# Fitting a minibinder to a lipocalin-like protein

A lone tryptophan sat among the tyrosines and phenylalanines of the site I want to show you. It belonged to our target, a lipocalin-like domain-containing protein from Marinoscillum, of which this sequence may be just one domain.

The target: MKNHLPLFALIALLLVVSCKDKEEPAPPHEVGVWALDSYLFINFPSEFEGYEGLAYDIDELSFGNGVVYDDYTLVLEKDGTYSLEIGVTGPDINDAGTWEIDDDELKLESTEDNDDQDWTIEKNEEDDLWLSFETQSAFIPDIYFDTVTQKYIDYLNTLTDQQLDSVSNAISRVVSFDLVYVFERD

The starting minibinder, 89 residues long: MEVLADIFLYLKKDGSYEVVVETEDPDLKKFVEDELERMGPSPVNILKVYKKLKKKYGERMRYSNPLGADPRTRESYTKITIKKPDPNE

Co-folded model of the target and the binder:
Amino acid sequence: MKNHLPLFALIALLLVVSCKDKEEPAPPHEVGVWALDSYLFINFPSEFEGYEGLAYDIDELSFGNGVVYDDYTLVLEKDGTYSLEIGVTGPDINDAGTWEIDDDELKLESTEDNDDQDWTIEKNEEDDLWLSFETQSAFIPDIYFDTVTQKYIDYLNTLTDQQLDSVSNAISRVVSFDLVYVFERD
Amino acid sequence: MEVLADIFLYLKKDGSYEVVVETEDPDLKKFVEDELERMGPSPVNILKVYKKLKKKYGERMRYSNPLGADPRTRESYTKITIKKPDPNE
Repeated sequence: MKNHLPLFALIALLLVVSCKDKEEPAPPHEVGVWALDSYLFINFPSEFEGYEGLAYDIDELSFGNGVVYDDYTLVLEKDGTYSLEIGVTGPDINDAGTWEIDDDELKLESTEDNDDQDWTIEKNEEDDLWLSFETQSAFIPDIYFDTVTQKYIDYLNTLTDQQLDSVSNAISRVVSFDLVYVFERD
Repeated sequence: MEVLADIFLYLKKDGSYEVVVETEDPDLKKFVEDELERMGPSPVNILKVYKKLKKKYGERMRYSNPLGADPRTRESYTKITIKKPDPNE
């Protein structure tokens, strides 16, 4: 009885080998629990190259209506389902559905209408998943505003409404770039 | 830091603008909403509203463009923040 441990270990090794022959391959790197760590800003037009590669922690940026994420967790299951849980001030946001990868795109098809998401995969490695999308801003992003930008807003504030109308094209400039969500395996 | 109001101008993916006003001050909310409904939501018109409010609120006001587009809608925005006065005021 006392010498059964080596035999059980051998049997367990044989069972593992046997199960491996009948089991599916190890899941792709993207399968797992992913926690949003930070944001990265890339692919600015050349006149905005000073913003290229800016990085901010999850709690340093706000989204619509002043929302700041407390956490942002994406779970990709081996069976092709996902769940998304977002902690915010106020009611938490929850989403679920199916996922698939098509070339360099991660597609999330939500069970809720109009909540589908398409991401570009910038990195898909053992402990890193970087997902991006193209977006835009009307003005230079405030997180990179310098004193010159703020002086420009102050100058505009001295103008009459009619004078503001005359510079409306300059005020309405739209800049496109990519926003990267930097996930780490949890 | 306590906030009296946040006023958002969203640039939606279809190129249209939307205004959202977050404040417990119903007169301020009504003023901003009425002005932008009359003029239309736009970058130049949000600056006209900023200018009027700046005369009343002064250094308590900030104009910013936080980078916070929602990946589901890919919206971006401009924000006006009005701070509450210091407790000693």

Every structure and every effect on binding here was computed, and none was measured. A script chose the mutations, always in the binder, and each variant was built on and compared with the best design so far, which I'll call the parent.

## 1. N65Q+P71L

We began with two binder loop residues, Asn65 and Pro71. Neither had contacts I could describe, because the starting design had no reliable placement on the target. If I had to sum up the predicted effect in a word, it'd be better, and by a long way.

The binder now settled into place. Gln65 lay against the target's Phe139 and Ile140 and hydrogen-bonded to the Ile140 backbone. Leu71 nestled among the target's Tyr39, Ile58, Tyr69, Tyr72 and Tyr181, with a backbone hydrogen bond to Tyr181. Leucine plausibly suited that aromatic pocket, though I couldn't divide the credit between the mutations. Both were carried forward.

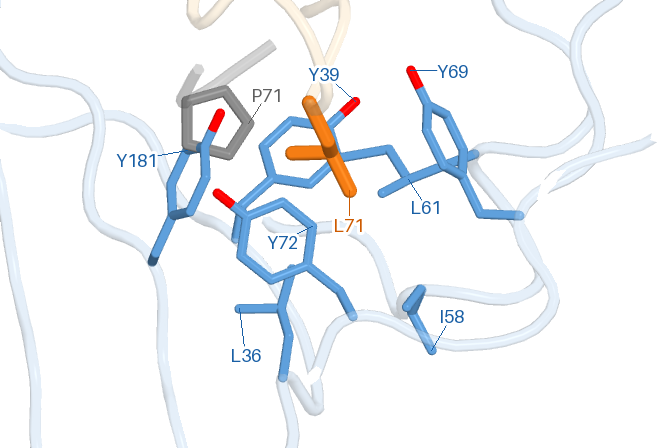
P71L near the target's Tyr39, Ile58, Tyr69, Tyr72 and Tyr181, with the old side chain gray, the new one orange and target residues blue. Here and below, any dashes link polar atoms that lie close in one sampled model; the text follows the consensus of the predictions, so the two can differ.

## 2. L11F+R74P

Both of these positions were in binder strands. Leu11 touched the target's Gln136 and Val174, while Arg74 lay along Gln117, Phe133 and that tryptophan, Trp119, and hydrogen-bonded to the Asp118 backbone. The predicted effect on binding was strongly unfavorable.

The variant could no longer be placed with any confidence. Proline lacks both arginine's reach and the backbone NH that strands use for pairing, so I suspected it, but the bulkier phenylalanine may have contributed.

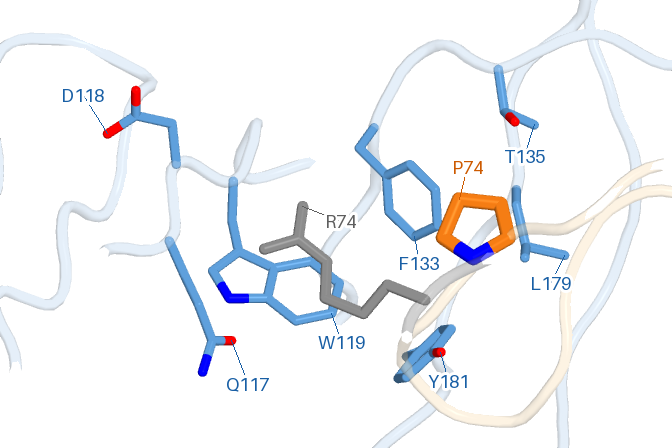
R74P, laid onto the parent's pose, beside the target's Gln117, Asp118, Trp119 and Phe133.

## 3. E22N

Glu22, in the binder's second strand, only grazed the target's loop at Asn65 and Gly66. Judged against the parent, the E22N variant's predicted hold on the target was much looser.

Asn22 rested on the target's Asn65. Elsewhere a few contacts formed, while the binder's Asp70 and Thr78 lost hydrogen bonds to Tyr69 and the Ala138 backbone, and its Arg72 left Ile86. Those distant losses may have mattered, but the local contacts didn't explain so large a drop.

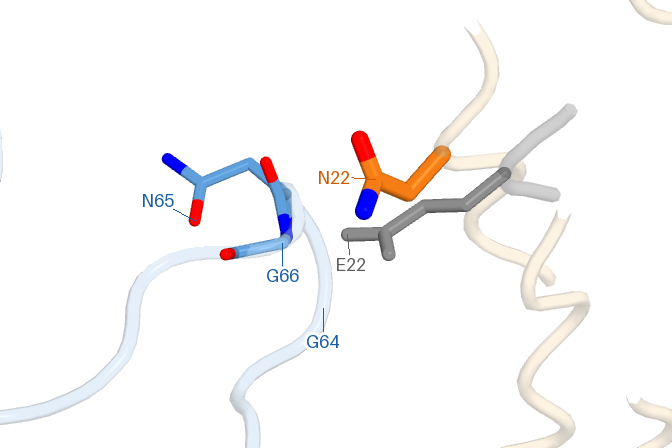
E22N beside the target's Gly64, Asn65 and Gly66.

## 4. L71D+T78M

The binder's Leu71 filled the tyrosine pocket, and Thr78, in its fifth strand, touched the target's Phe139 and hydrogen-bonded to the Ala138 backbone. In a word, the prediction was worse, and greatly so.

The binder shifted. Asp71 hydrogen-bonded to the target's Tyr69 and Tyr72 but no longer reached Tyr39 or Ile58. Met78 kept Phe139 without the hydrogen bond, and the binder's Leu67 came away from Phe44, Tyr51 and Phe139. Burying a charge is costly, and the new hydrogen bonds probably couldn't pay for it, although losing the threonine hydroxyl could also have hurt.

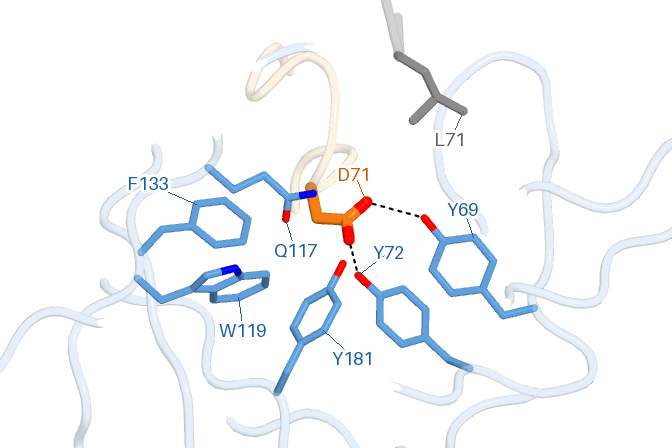
L71D among the target's Tyr69, Tyr72, Trp119, Phe133 and Tyr181.

## 5. L67M+D70Q

In the binder's fourth strand, Leu67 sat against the target's Phe41, Phe44, Tyr51 and Phe139, and Asp70 hydrogen-bonded to Tyr69. This pair went down as highly unfavorable for predicted binding.

No dependable pose remained. Methionine is hydrophobic too, but longer and more flexible, so it may have fitted those rings poorly. Glutamine, meanwhile, removed a charge and lengthened the side chain, and either change could have been responsible.

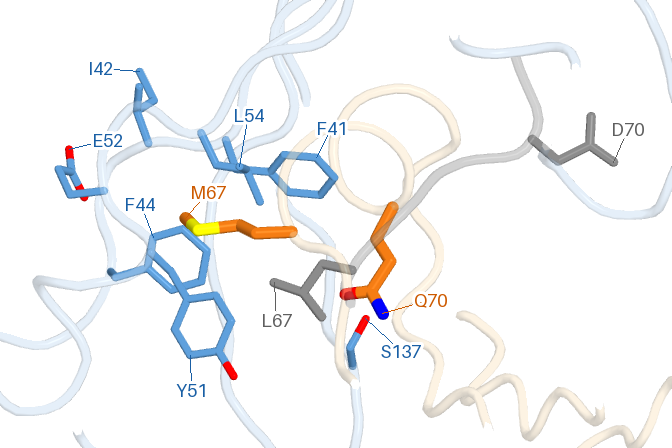
L67M+D70Q, laid onto the parent's pose, near the target's Phe41, Phe44 and Tyr51.

## 6. P85A

Pro85 lay in a loop near the binder's C-terminus and made no lasting contact with the target. Compared with the parent, the variant's modelled grip was firmer.

Ala85 had no steady partner either. Yet the binder's Glu22 gained a hydrogen bond to the target's Ser62, its Leu47 reached Ile171, and its Lys48 reached Leu156. Any benefit was presumably indirect, and the contacts didn't reveal how it arose. P85A joined the parent.

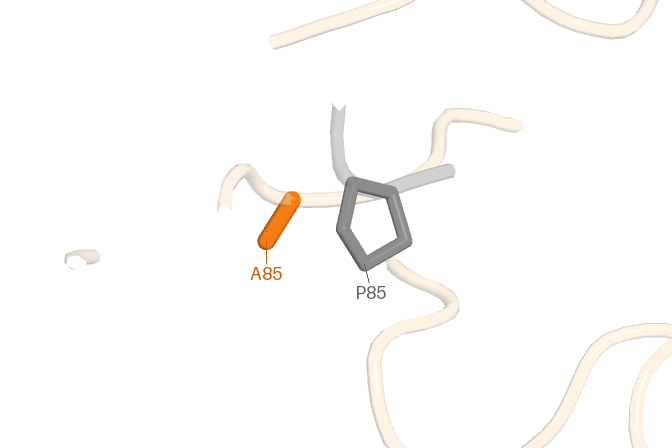
P85A, with no target residue close enough to be drawn.

## 7. Y63F+A69P

Tyr63, in the binder's third strand, hydrogen-bonded to the target's Asp142 and leaned on Phe145. The binder's Ala69, in the fourth strand, just brushed a hydrophobic patch including Tyr39, Phe41 and Leu179. My summary of the prediction would be much worse.

The new phenylalanine had no stable contact, Pro69 touched Leu179, and the binder's Phe8 and Glu22 lost contacts with the target's Ser62–Gly64 loop. The missing hydroxyl may have untethered the ring, or the proline may have distorted its strand.

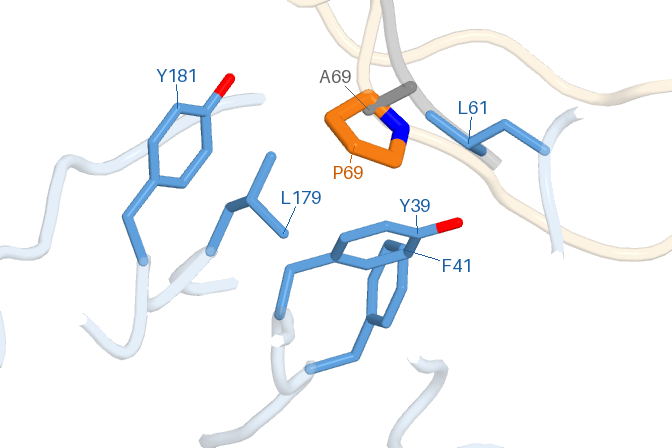
A69P near the target's Tyr39, Phe41 and Leu179.

## 8. I46L

Ile46, in the binder's second helix, rested against the target's Ile140. The computed effect of I46L on binding was sharply unfavorable.

Leu46 kept no steady contact. Despite some gains elsewhere, the binder's Tyr17 and Glu22 also lost hydrogen bonds to the target's Ser172 and Ser62. These two side chains are isomers, so I inferred that shape mattered, with isoleucine's branch near the backbone perhaps supplying the fit.

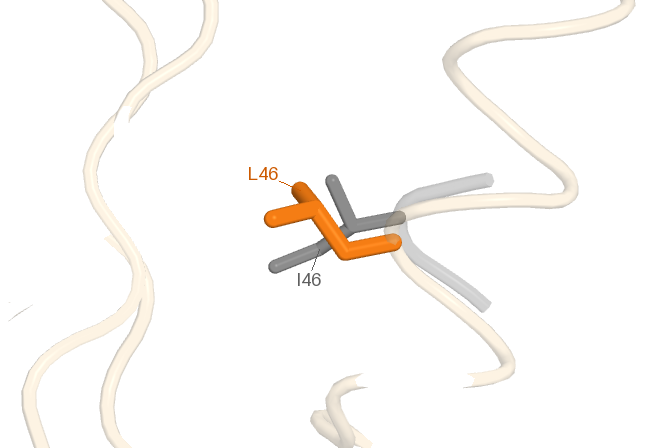
I46L, with no target residue near enough to appear.

## 9. L47M+K48L

Along the same helix, Leu47 touched the target's Ile140, Tyr144, Phe145 and Ile171. Lys48 lay across Ile153 and Leu156 and hydrogen-bonded to Asn157. Set against the parent, this variant's predicted hold was neither firmer nor looser.

Met47 met the target's Tyr144 and Val148, while Leu48 kept Ile153 and Leu156 without the hydrogen bond. Nonpolar contact may have been what counted here, unless opposing effects cancelled. The parent stayed as it was.

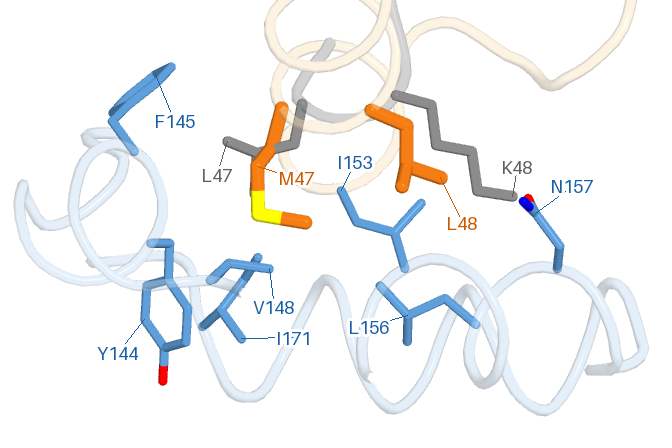
L47M+K48L facing the target's Tyr144, Phe145, Val148, Ile153, Leu156 and Asn157.

## 10. S76A

Ser76, in the binder's fifth strand, hydrogen-bonded to the target's Thr135, Ser137 and Gln136 backbone, and touched Phe177. The word for this prediction would be neutral.

Ala76 kept only Phe177, but the binder's nearby Thr78 picked up hydrogen bonds to Ser137, which may have compensated. Buried polar groups also give up bonds to water, so their net contribution can be small. The serine stayed.

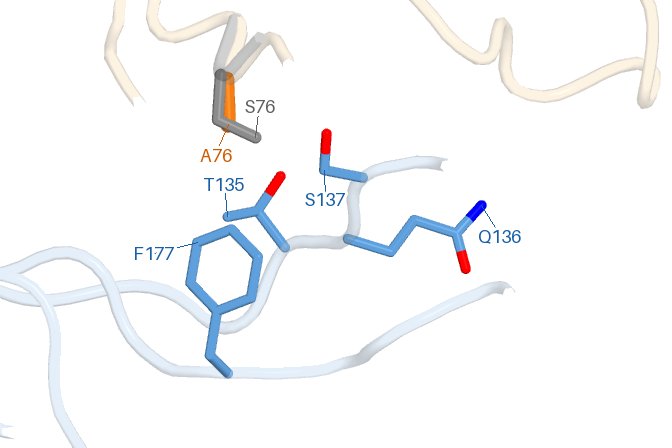
S76A beside the target's Thr135, Gln136, Ser137 and Phe177.

## 11. S42T+R72K

These were both binder loop residues. Ser42 skimmed the target's Ser168, while Arg72 stretched over Tyr69, Ile86 and Ile93 and made a backbone hydrogen bond to Tyr69. For predicted binding, the pair proved very unfavorable.

Thr42 still skimmed Ser168, but Lys72 lost arginine's partners and only grazed the target's Asp115. Keeping the charge perhaps couldn't replace arginine's long, flat-ended shape, though I couldn't rule out a cost from the threonine.

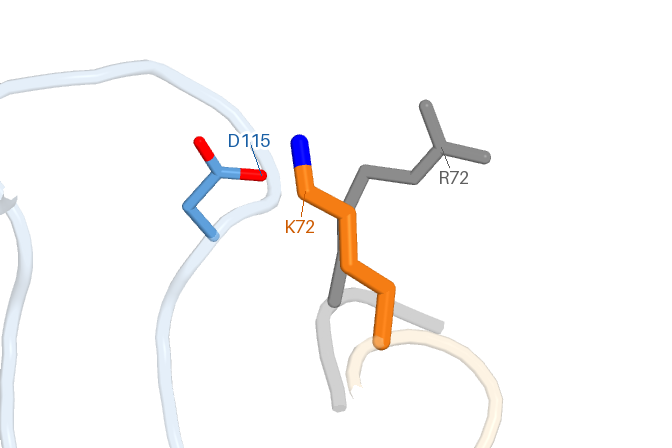
R72K near the target's Asp115.

## 12. E22G+R74K

By now the binder's Glu22 touched the target's Gly64 and hydrogen-bonded to Ser62 and the Gly66 backbone. Its Arg74 still lay along Gln117, Trp119 and Phe133, bonded to the Asp118 backbone. Relative to the parent, the expected hold was looser.

The pose moved, and Gly22 scarcely reached the target's Asn65. Lys74 retained Trp119 and Phe133 but lost Gln117 and Asp118. Lysine seemed only a partial substitute for arginine, while glycine may have loosened its strand.

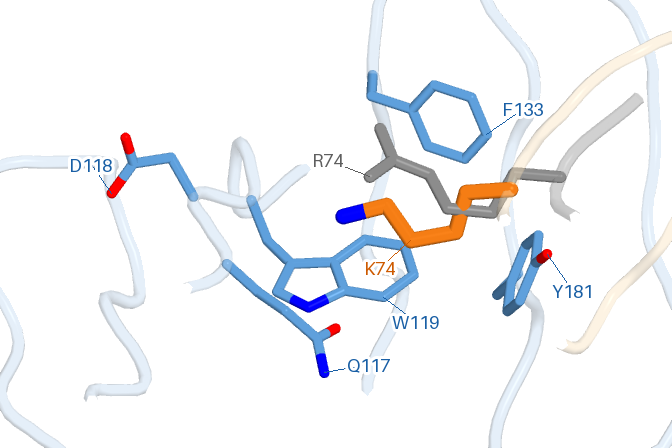
R74K against the target's Gln117, Asp118, Trp119 and Phe133.

## 13. Y10W+T78A

Tyr10, in the binder's first strand, hydrogen-bonded to the backbone of the target's Phe63. Thr78 bonded to the Ala138 backbone and touched Phe139. Put briefly, the prediction was far worse.

Trp10 leaned on the target's Phe63 without the bond, and Ala78 made only glancing contact with Ser137 and Ala138. Both mutations removed a hydroxyl, and either loss could have mattered. As with T78M, the Ala138 bond vanished, but neither variant tested position 78 alone.

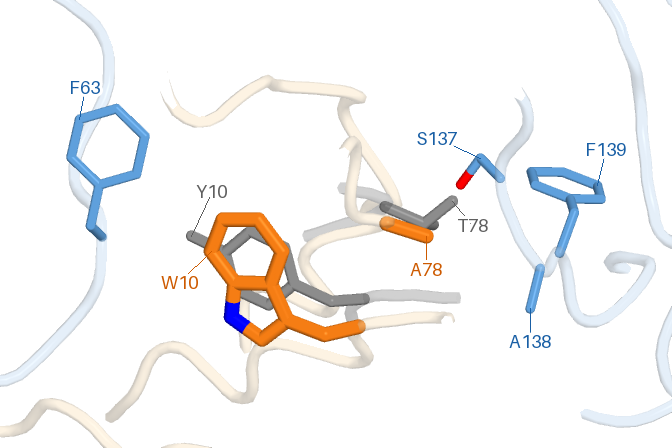
Y10W+T78A near the target's Phe63, Ser137, Ala138 and Phe139.

## 14. F8S+E22N

Phe8, in the binder's first strand, covered the target's Ser62, Phe63 and Gly64, and Glu22 bonded to Ser62 and the Gly66 backbone in that same loop. The modelled effect on binding was favorable.

Ser8 lightly touched the target's Gly64 and Asn65, and Asn22 lay against Phe63. The binder's Tyr10 and Val20 both engaged the target's Asn65. Remember that E22N alone had fared badly, though in a parent without P85A. Perhaps removing the bulky ring let the loop settle differently, so that asparagine's value depended on its surroundings. Both mutations were kept.

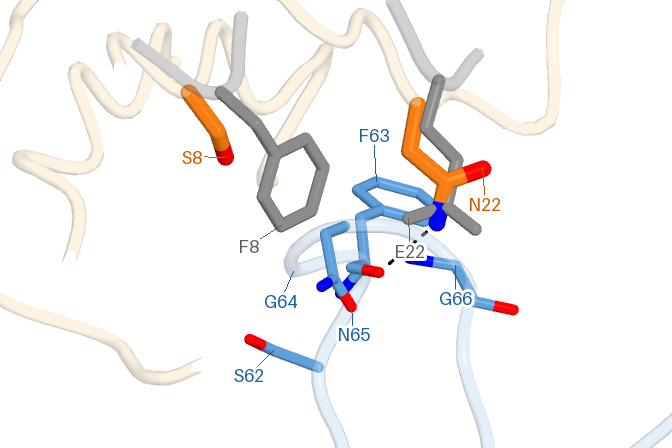
F8S+E22N along the target's loop from Ser62 to Gly66.

## 15. V44S

Val44, in the binder's second helix, fitted among the target's Leu156, Leu164, Val167 and Ser168, with a backbone hydrogen bond to Ser168. Measured against the parent's predicted hold, this variant's was far looser.

Ser44 kept the backbone bond and gained a hydrogen bond to the target's Asp165, which also formed a salt bridge with the binder's Lys48. But the nonpolar contacts at position 44 disappeared, and the binder's Pro43 left Ser168, Ile171 and Ser172. The polar gains apparently couldn't replace that hydrophobic fit.

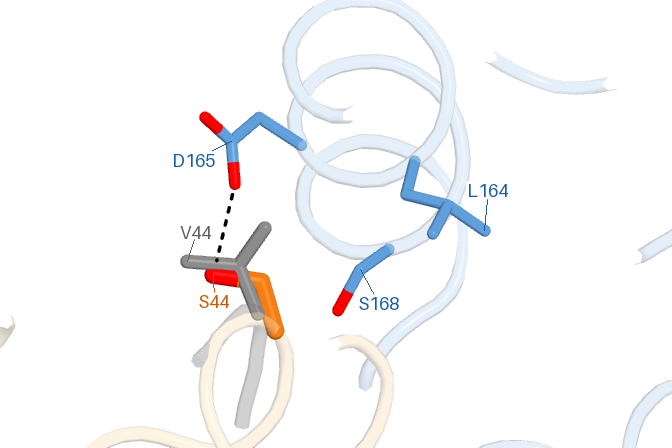
V44S beside the target's Leu164, Asp165 and Ser168.

## What this target wanted from a binder

The best design was variant 14, carrying F8S+E22N+N65Q+P71L+P85A. It had a confidently modelled interface and far better predicted binding than the start.

Its sequence: MEVLADISLYLKKDGSYEVVVNTEDPDLKKFVEDELERMGPSPVNILKVYKKLKKKYGERMRYSQPLGADLRTRESYTKITIKKADPNE

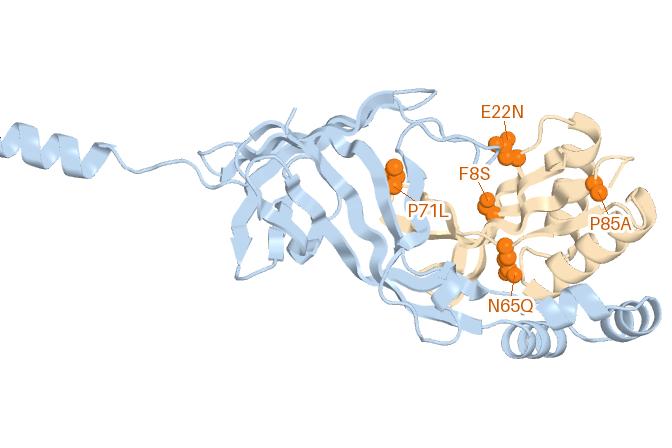
The final complex, with the target pale blue, the binder pale orange and side chains that differ from the start as orange spheres.

The predictions favored branched hydrophobic side chains on the binder: Leu71 in the tyrosine pocket, Leu67 among the target's Phe41, Phe44, Tyr51 and Phe139, Val44 against its helical leucines and valine, and Ile46 on its Ile140. They also favored the binder's Arg72 over Ile86 and Ile93, and its Arg74 along Trp119. The preferred polar anchors were the binder's Gln65 and Thr78, bonded to the target's backbone, and its Tyr63, bonded to Asp142. Of all these positions, only 44 and 46 were tested singly.

Binder positions 47, 48 and 76 tolerated the changes tried, alanine was favored at 85, and Ser8 and Asn22 were favored as a pair. The predictions argued against polar or charged residues in the hydrophobic pockets, prolines in the contacting strands, and assuming that a look-alike, such as leucine for isoleucine or lysine for arginine, would do the same job.